# Substitutions in a minibinder against ChpC

The target was ChpC, a chemosensory pili system protein from Gammaproteobacteria; the sequence used may represent one domain of it.

Target sequence: MSTAAPAEHLTGLLLTLADRTLLLPNAAVAELVPCREIRPLPVQPDWCLGQVAWRDLRLPLISFEALSSGSAAQFDGDRHARVAILNALGGRERVRFLALLIRSIPRSLRISPELVAAEVPLAALELGAVAYEGGTARIPDLIGVEERLAAAGVF

Starting minibinder, 63 residues: MSKKLSEMTDEELLEEAAKHFPGVRSFEDLEKFFASHSSSSYYLEDVLLLQYYVEFLKRRRKQ

Predicted complex (target, then binder):
């Protein structure tokens, strides 16, 4: 006999970037940590900030908006910046995580079947957009992000 | 190289979705799967489900 309530719908996180908001399922984010010392990567694309230490790993730190727009990553030492540690999706044996620069602590969102698609132009690596009470969020192509890292030689 | 979801026909999209979500054969099935899905067991499944559902929502709006 189970005492547990029925499982809830998909839970998401709204990740605030400099100029847009991403929506990911909560399970895609392994951990949220302060943005601390960033060290150079041996091969560092313009859209990467470098690498960060997390547990016993060093992970590439990516600016999604820079990658998406084809511009150089910016980091002004913003004290509110956080790092979202994402579970890697691409099945690469040496790549289990990557790190994303975000501008504030994420908010939770219950992702219900009433989710509404938003009609906005999509940038590179954006799969779609959805409307919610607080604005518009973009669905990132995380597998595509990993492909870009691999193609650039970061892995 | 994968084809973008937005570039797939309805049939292609459903065929790809079926590889990840057993029993999904129609957009109605995808909607039911999404409505009953709990966050959890595998993060890849949650990520993919959101992506496929958002693509479905985009197509439903155009009908």
């Amino acid at each position: 006999m189970s005492t547990a309530a029925p499982a809830e719908h998909l839970t998401g996180l709204l990740l605030t970037l400099a100029d847009r908001t991403l929506l990911l399922p909560n399970a895609a984010v392994a951990e949220l940590v302060p943005c601390r010392e960033i060290r150079p990567l041996p091969v560092q694309p313009d859209w990467c900030l470098g690498q960060v230490a997390w547990r016993d790993l060093r992970l590439p730190l990516i600016s999604f908006e820079a990658l998406s727009s084809g511009s150089a990553a910016q980091f002004d030492g913003d004290r509110h910046a956080r790092v979202a540690i994402l579970n890697a999706l691409g099945g690469r044996e040496r790549v289990r995580f990557l790190a994303l620069l975000i501008r504030s602590i994420p908010r939770s969102l219950r992702i219900s079947p009433e989710l509404v698609a938003a009609e906005v132009p999509l940038a590179a690596l954006e799969l779609g957009a959805v409307a919610y009470e607080g604005g518009t969020a973009r669905i990132p192509d995380l597998i595509g992000v990993e492909e870009r890292l691999a193609a650039a030689g970061v892995f | 190289m994968s084809k973008k979801l937005s570039e797939m026909t309805d049939e292609e999209l459903l065929e790809e979705a079926a590889k990840h979500f057993p029993g999904v054969r129609s957009f109605e099935d995808l909607e039911k799967f999404f409505a009953s899905h709990s966050s959890s067991s595998y993060y890849l499944e949650d990520v993919l489900l959101l992506q496929y559902y958002v693509e479905f929502l985009k197509r439903r709006r155009k009908q």

The site combined nonpolar strand residues of the target (L23, P25, L127, V130, I139) with the loops around L10, L89 and P113 and a helical patch at A27. The binder met it mainly with helix 3, aided by helix 2 and the loop between them. All structures and outcomes here were predicted, and none was measured. Each variant was made from, and compared with, the baseline: the best design up to that point.

## 1. S38Q and R61A

This pair outperformed the starting design in silico and became the baseline. In the binder's loop, S38 had rested against target A7, whereas the longer glutamine met target E8. On helix 3, alanine gave up R61's salt bridge with target E119 and its hydrogen bond to the A117 backbone. Those polar links were evidently dispensable, though neither substitution could be credited alone.

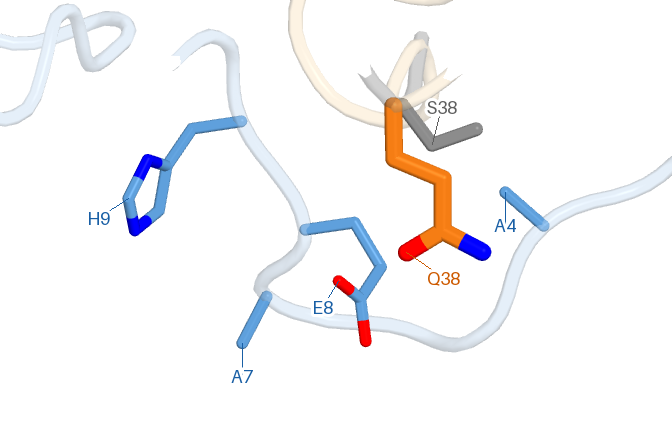
S38Q near target A7, E8 and H9, with the old side chain gray, the new one orange and target residues blue. The close-ups each come from a single predicted structure, whose polar contacts are dashed; the text follows the consensus of the predictions, so the two can differ.

## 2. S36I and Y43S

With S36I and Y43S, the design underperformed by a wide margin and could not be placed reliably. Binder S36, on helix 2, had only grazed target E8. Y43, on helix 3, had lain against target A27, N87 and L89 and hydrogen-bonded to the A88 backbone. Either the branched isoleucine or the small polar serine could have been responsible.

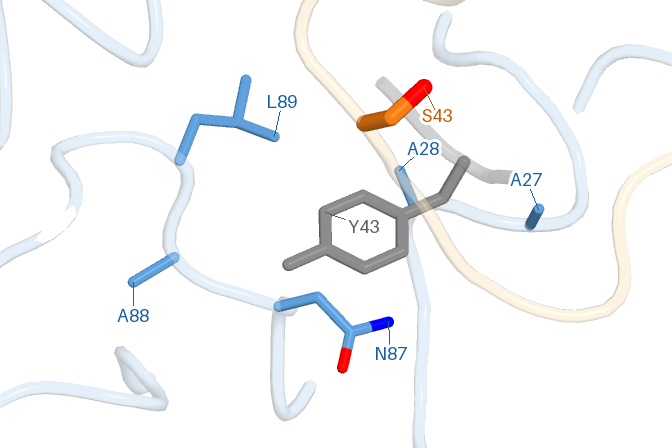
Y43S beside target A27, N87, A88 and L89.

## 3. F34Y

F34Y underperformed the baseline, and its position on the target was uncertain. The helix 2 phenylalanine had leaned on target I111, S112 and P113. Tyrosine adds only a hydroxyl, so this largely nonpolar spot may have lacked room or a partner for it.

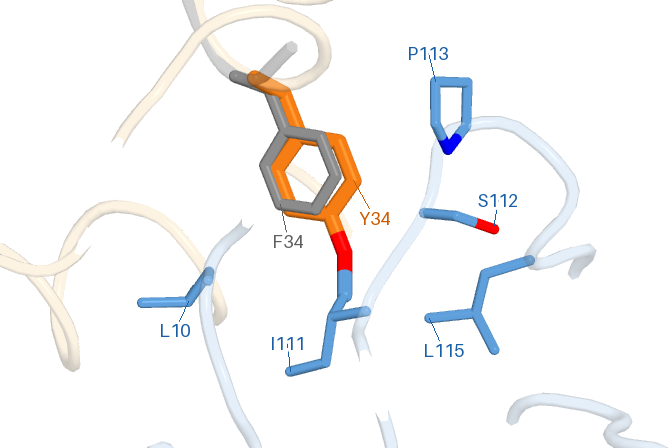
F34Y among target L10, I111, S112 and P113.

## 4. Q38N, Y43N and E45D

Together, these substitutions underperformed heavily in silico, leaving no dependable model of the complex. They shortened the loop residue touching target E8, replaced the ring beside target A27, N87 and L89, and altered a helix 3 residue with no lasting contact. Asparagine and aspartate tend to favor helices poorly, which may have contributed.

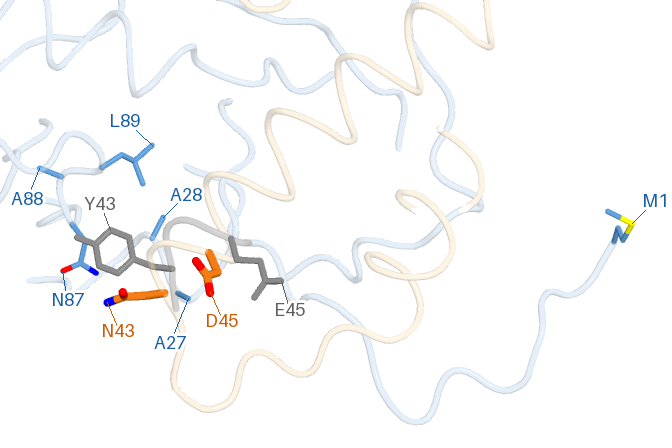
Y43N and E45D with target A27, N87, A88 and L89.

## 5. S40D

S40D alone underperformed badly, and the binder's placement became unreliable. The loop serine had merely brushed target A27. That contact did not explain so large a loss; the charge or a changed loop shape might have.

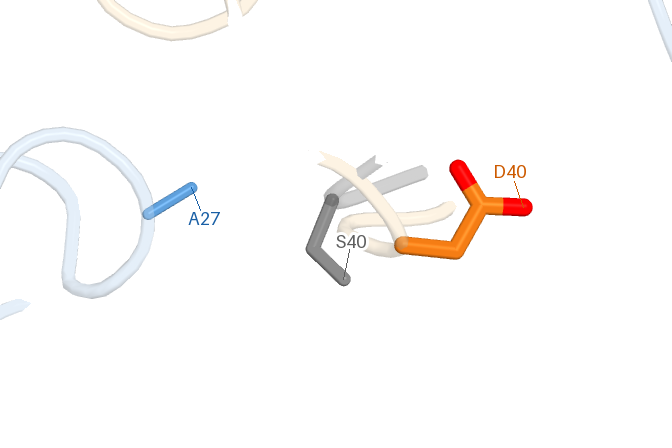
S40D near target A27, laid onto the baseline's pose.

## 6. S40Q

Glutamine at the same position also underperformed severely, with no trustworthy arrangement on the target. Since it is neutral, charge could not explain both results. The loop near target A27 more likely depended on serine's small size or local hydrogen bonding.

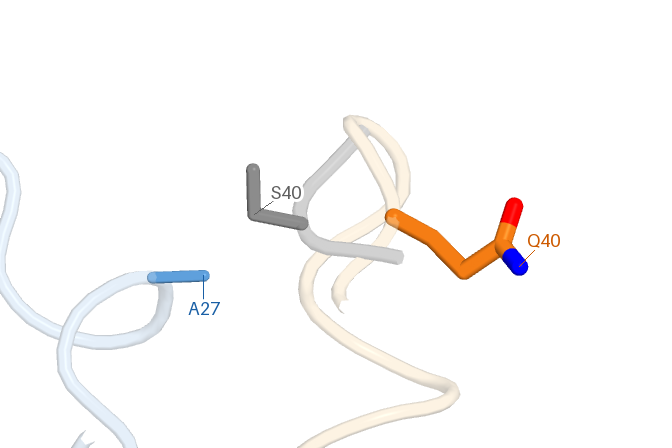
S40Q next to target A27.

## 7. Q38R and D46Y

The variant carrying Q38R and D46Y greatly underperformed and had no credible docked position. Binder Q38 had touched target E8, and D46, on helix 3, had fitted against target L10 and P25. Arginine might in principle pair with E8, while tyrosine might crowd L10 and P25, but their effects were not separable.

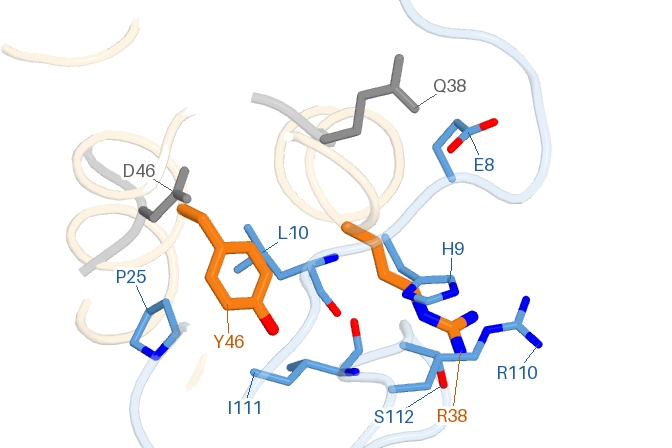
Q38R and D46Y laid onto the baseline's pose, near target E8, L10, P25 and I111.

## 8. D46S

By itself, D46S underperformed sharply, again leaving the complex ill-defined. Both a larger and a smaller residue had now fared poorly beside target L10 and P25, although only serine was tested alone. Aspartate may have supplied the right fit or steadied the binder's own structure; it had shown no salt bridge to the target.

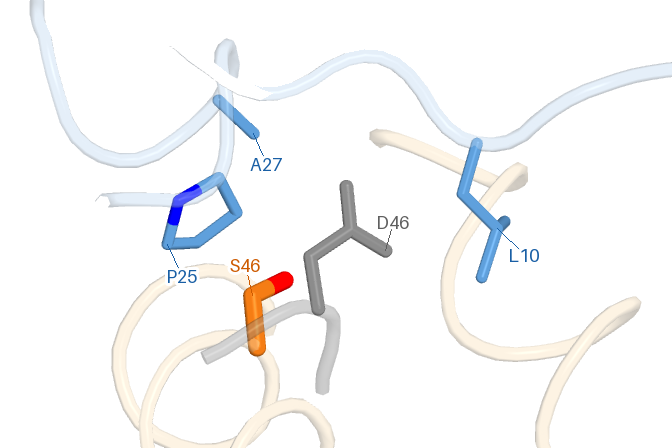
D46S facing target L10, P25 and A27.

## 9. V47A, L50F and Y53F

These helix 3 substitutions underperformed the baseline, and the binding mode was unresolved. V47 had contacted target P25 and L89, L50 had nestled among P25, I111 and I139, and Y53 had rested on P113 and hydrogen-bonded to its backbone. Shrinking one central side chain while enlarging another may have spoiled the nonpolar fit, but no single cause was isolated.

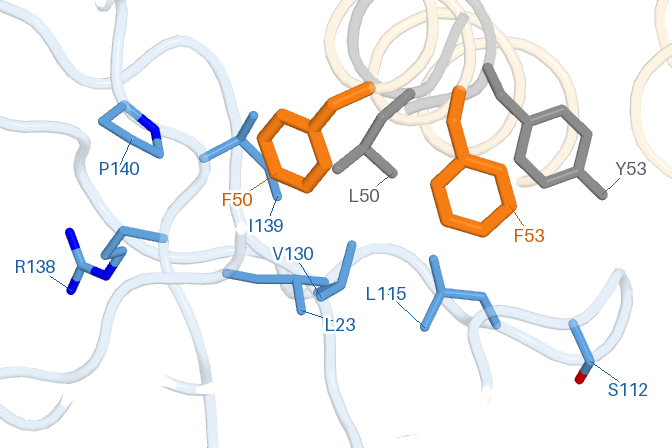
L50F and Y53F laid onto the baseline's pose, near target L23, L115, V130 and I139.

## 10. Y43A

Y43A outperformed the baseline by a large margin in silico and replaced it. Alanine kept the contacts with target A27 and N87, losing the one with L89 and the hydrogen bond to the A88 backbone. The ring was therefore unnecessary, and a compact, helix-favoring residue may have let helix 3 seat better. Serine and asparagine are more polar and less suited to helices, though their companion substitutions in variants 2 and 4 clouded the comparison.

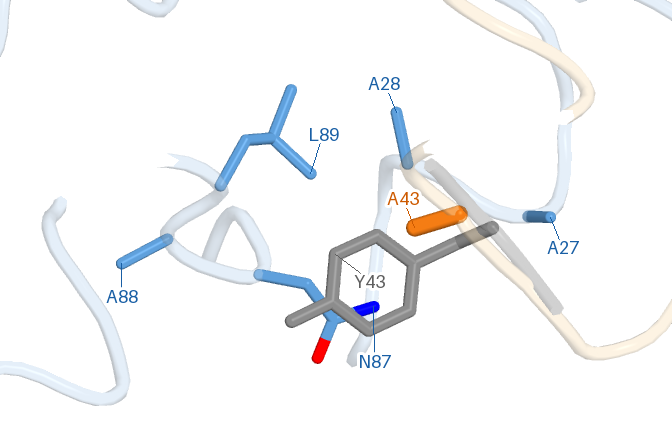
Y43A alongside target A27, N87, A88 and L89.

## 11. Y42D, Y53F and K58M

This combination outperformed the baseline and was carried forward whole. Binder loop position 42 skimmed target A27 before and after. On helix 3, F53 stayed against target P113 without tyrosine's hydrogen bond, and M58 lay against target G128 where lysine had bonded to the L127 backbone. Nonpolar contact seemed an adequate replacement for those bonds, although the gain belonged only to the set.

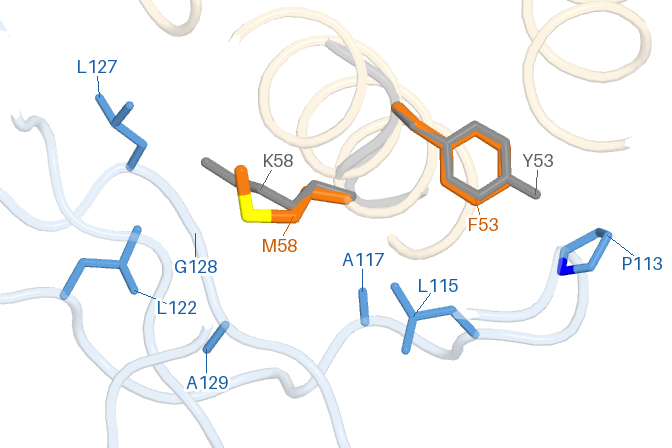
K58M and Y53F with target P113, L127 and G128.

## 12. K62R

K62R performed on a par with the baseline and was not kept. Neither residue, near the binder's C-terminus, held a persistent target contact, consistent with a neutral exchange of positive side chains.

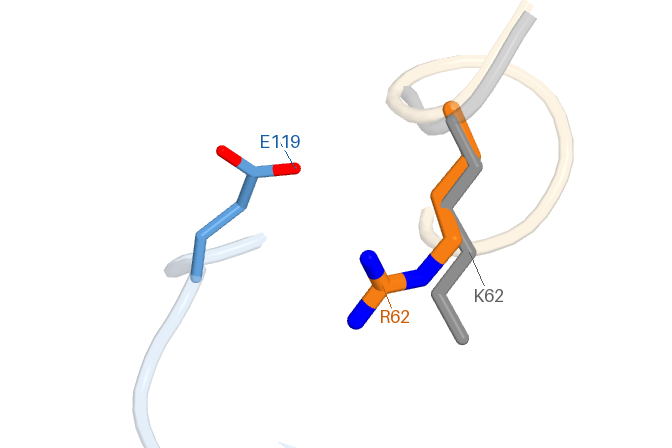
K62R in the vicinity of target E119.

## 13. H37Y and L48Y

Introducing these two tyrosines gave a variant that underperformed in silico. In the binder's loop, Y37 kept histidine's contact with target L10 and added a backbone-to-backbone hydrogen bond with H9. On helix 3, Y48 grazed target I143, where leucine had made no steady contact. Binder L50 gained target L10, but binder A43 lost target N87, suggesting a shift in seating that the new contacts did not repay.

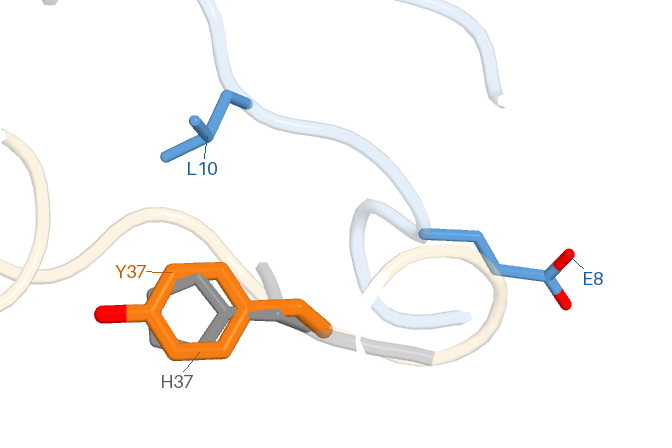
H37Y beside target E8 and L10.

## 14. L57A, M58R and K62L

The result for this helix 3 trio was roughly level with the baseline, which stayed in place. A57 still touched target L115, and position 62 remained unengaged. R58 traded target G128 for A117 and E119, forming a salt bridge with the latter. Binder F53 also reached target L115, and binder R60 hydrogen-bonded to the P113 and L115 backbones. The extra polar links brought no net benefit, perhaps being offset by lost nonpolar surface.

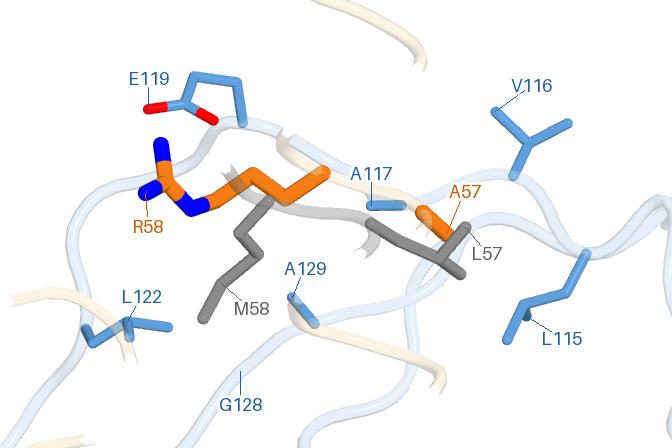
M58R and L57A near target L115, A117, E119 and G128.

## 15. S41G and Q51T

S41G with Q51T underperformed the baseline. Binder loop position 41 still brushed target A27, and helix 3 position 51 still met target L127. Elsewhere, binder S39 lost its hydrogen bond to the target T11 backbone, and binder A43 parted from target A27. Glycine may have loosened the loop, or the branched threonine may have disturbed the helix.

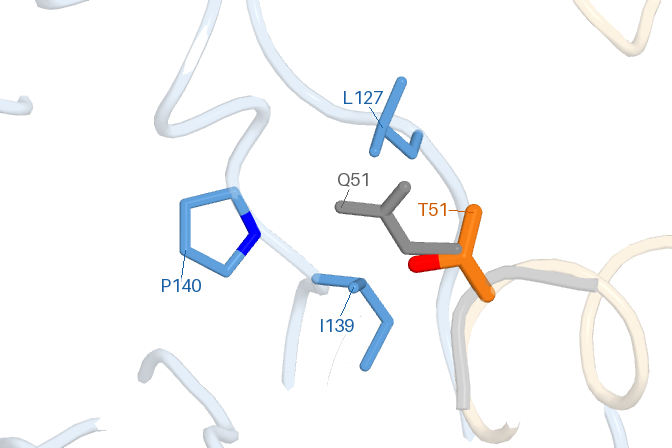
Q51T with target L127, I139 and P140.

## 16. V54R and L57Y

This helix 3 pair underperformed drastically, with no convincing placement on the target. V54 had sat against target G128, V130 and I139, and L57 against L115. A long, charged arginine in valine's nonpolar recess was a plausible cause, though the bulkier tyrosine could have contributed.

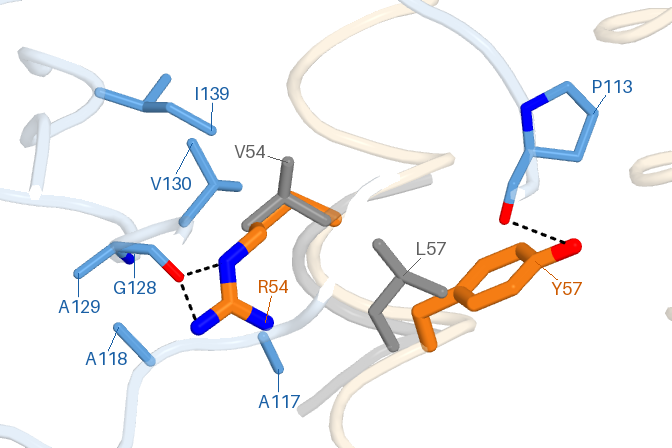
V54R and L57Y near target P113, G128, V130 and I139.

## 17. E31R

E31R neither outperformed nor underperformed appreciably, and the baseline stood. The helix 2 glutamate had made no stable target contact, and arginine only skimmed target P113 and E114. Reversing the charge at this edge apparently mattered little.

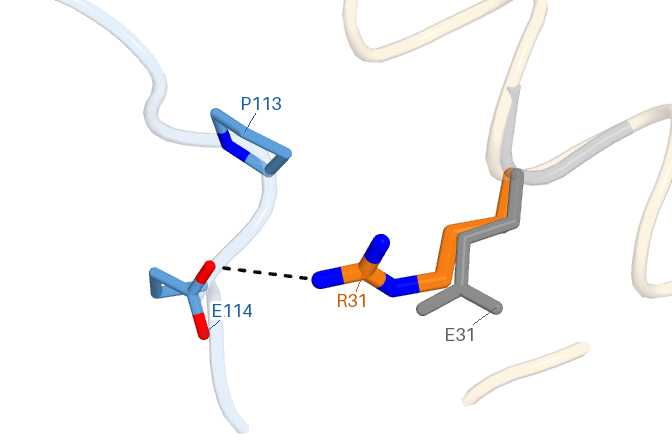
E31R near target P113 and E114.

## 18. V47I and V54I

Exchanging both helix 3 valines for isoleucine underperformed by a wide margin in silico. I47 kept target P25 and L89 and added A28, while I54 kept G128 and I139 but lost V130. Binder L50 also no longer touched target L23. The extra bulk at one or both positions may have propped the helix away from the target's strands.

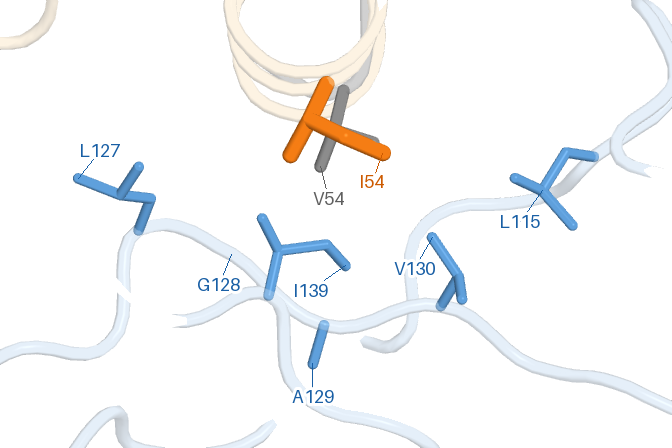
V54I against target G128, V130 and I139.

## The final design

Variant 11 was the best overall, carrying S38Q, Y42D, Y43A, Y53F, K58M and R61A. It far outperformed the starting design in silico, and its interface was predicted with confidence.

Final sequence: MSKKLSEMTDEELLEEAAKHFPGVRSFEDLEKFFASHQSSSDALEDVLLLQYFVEFLMRRAKQ

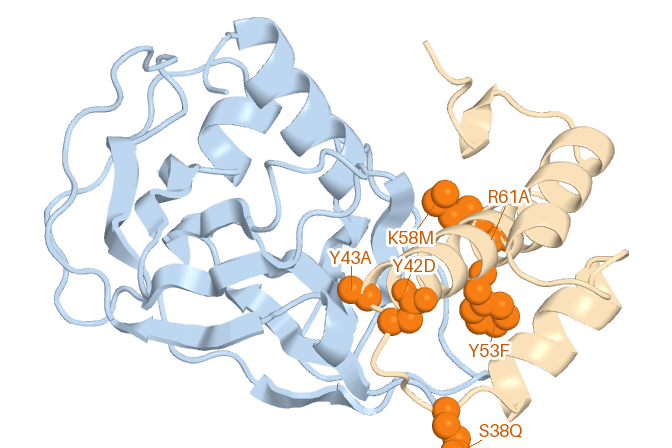
The final complex, with the target pale blue, the binder pale orange and side chains that differ from the start as orange spheres.

## What the predictions favor

The predictions favored a closely fitted, mostly nonpolar face on binder helix 3: V47 against target P25 and L89, L50 among L23, P25, I111 and I139, and V54 against G128, V130 and I139. Variants that resized these residues underperformed, although each carried several substitutions. Binder F53, L57 and M58 extended this face over target P113, L115 and G128, with more tolerance for change at 57 and 58.

The clearest single gain was alanine at binder position 43, facing target A27 and N87. Single substitutions also supported keeping phenylalanine at 34, serine at 40 and aspartate at 46. The binder's loop contributed Q38 against target E8 and a hydrogen bond from S39 to the T11 backbone.

The models argued against extra bulk or charge in the central patch, a hydroxyl at binder position 34 and larger residues at 40. Peripheral polar contacts, including salt bridges to target E119, offered no evident advantage in predicted binding.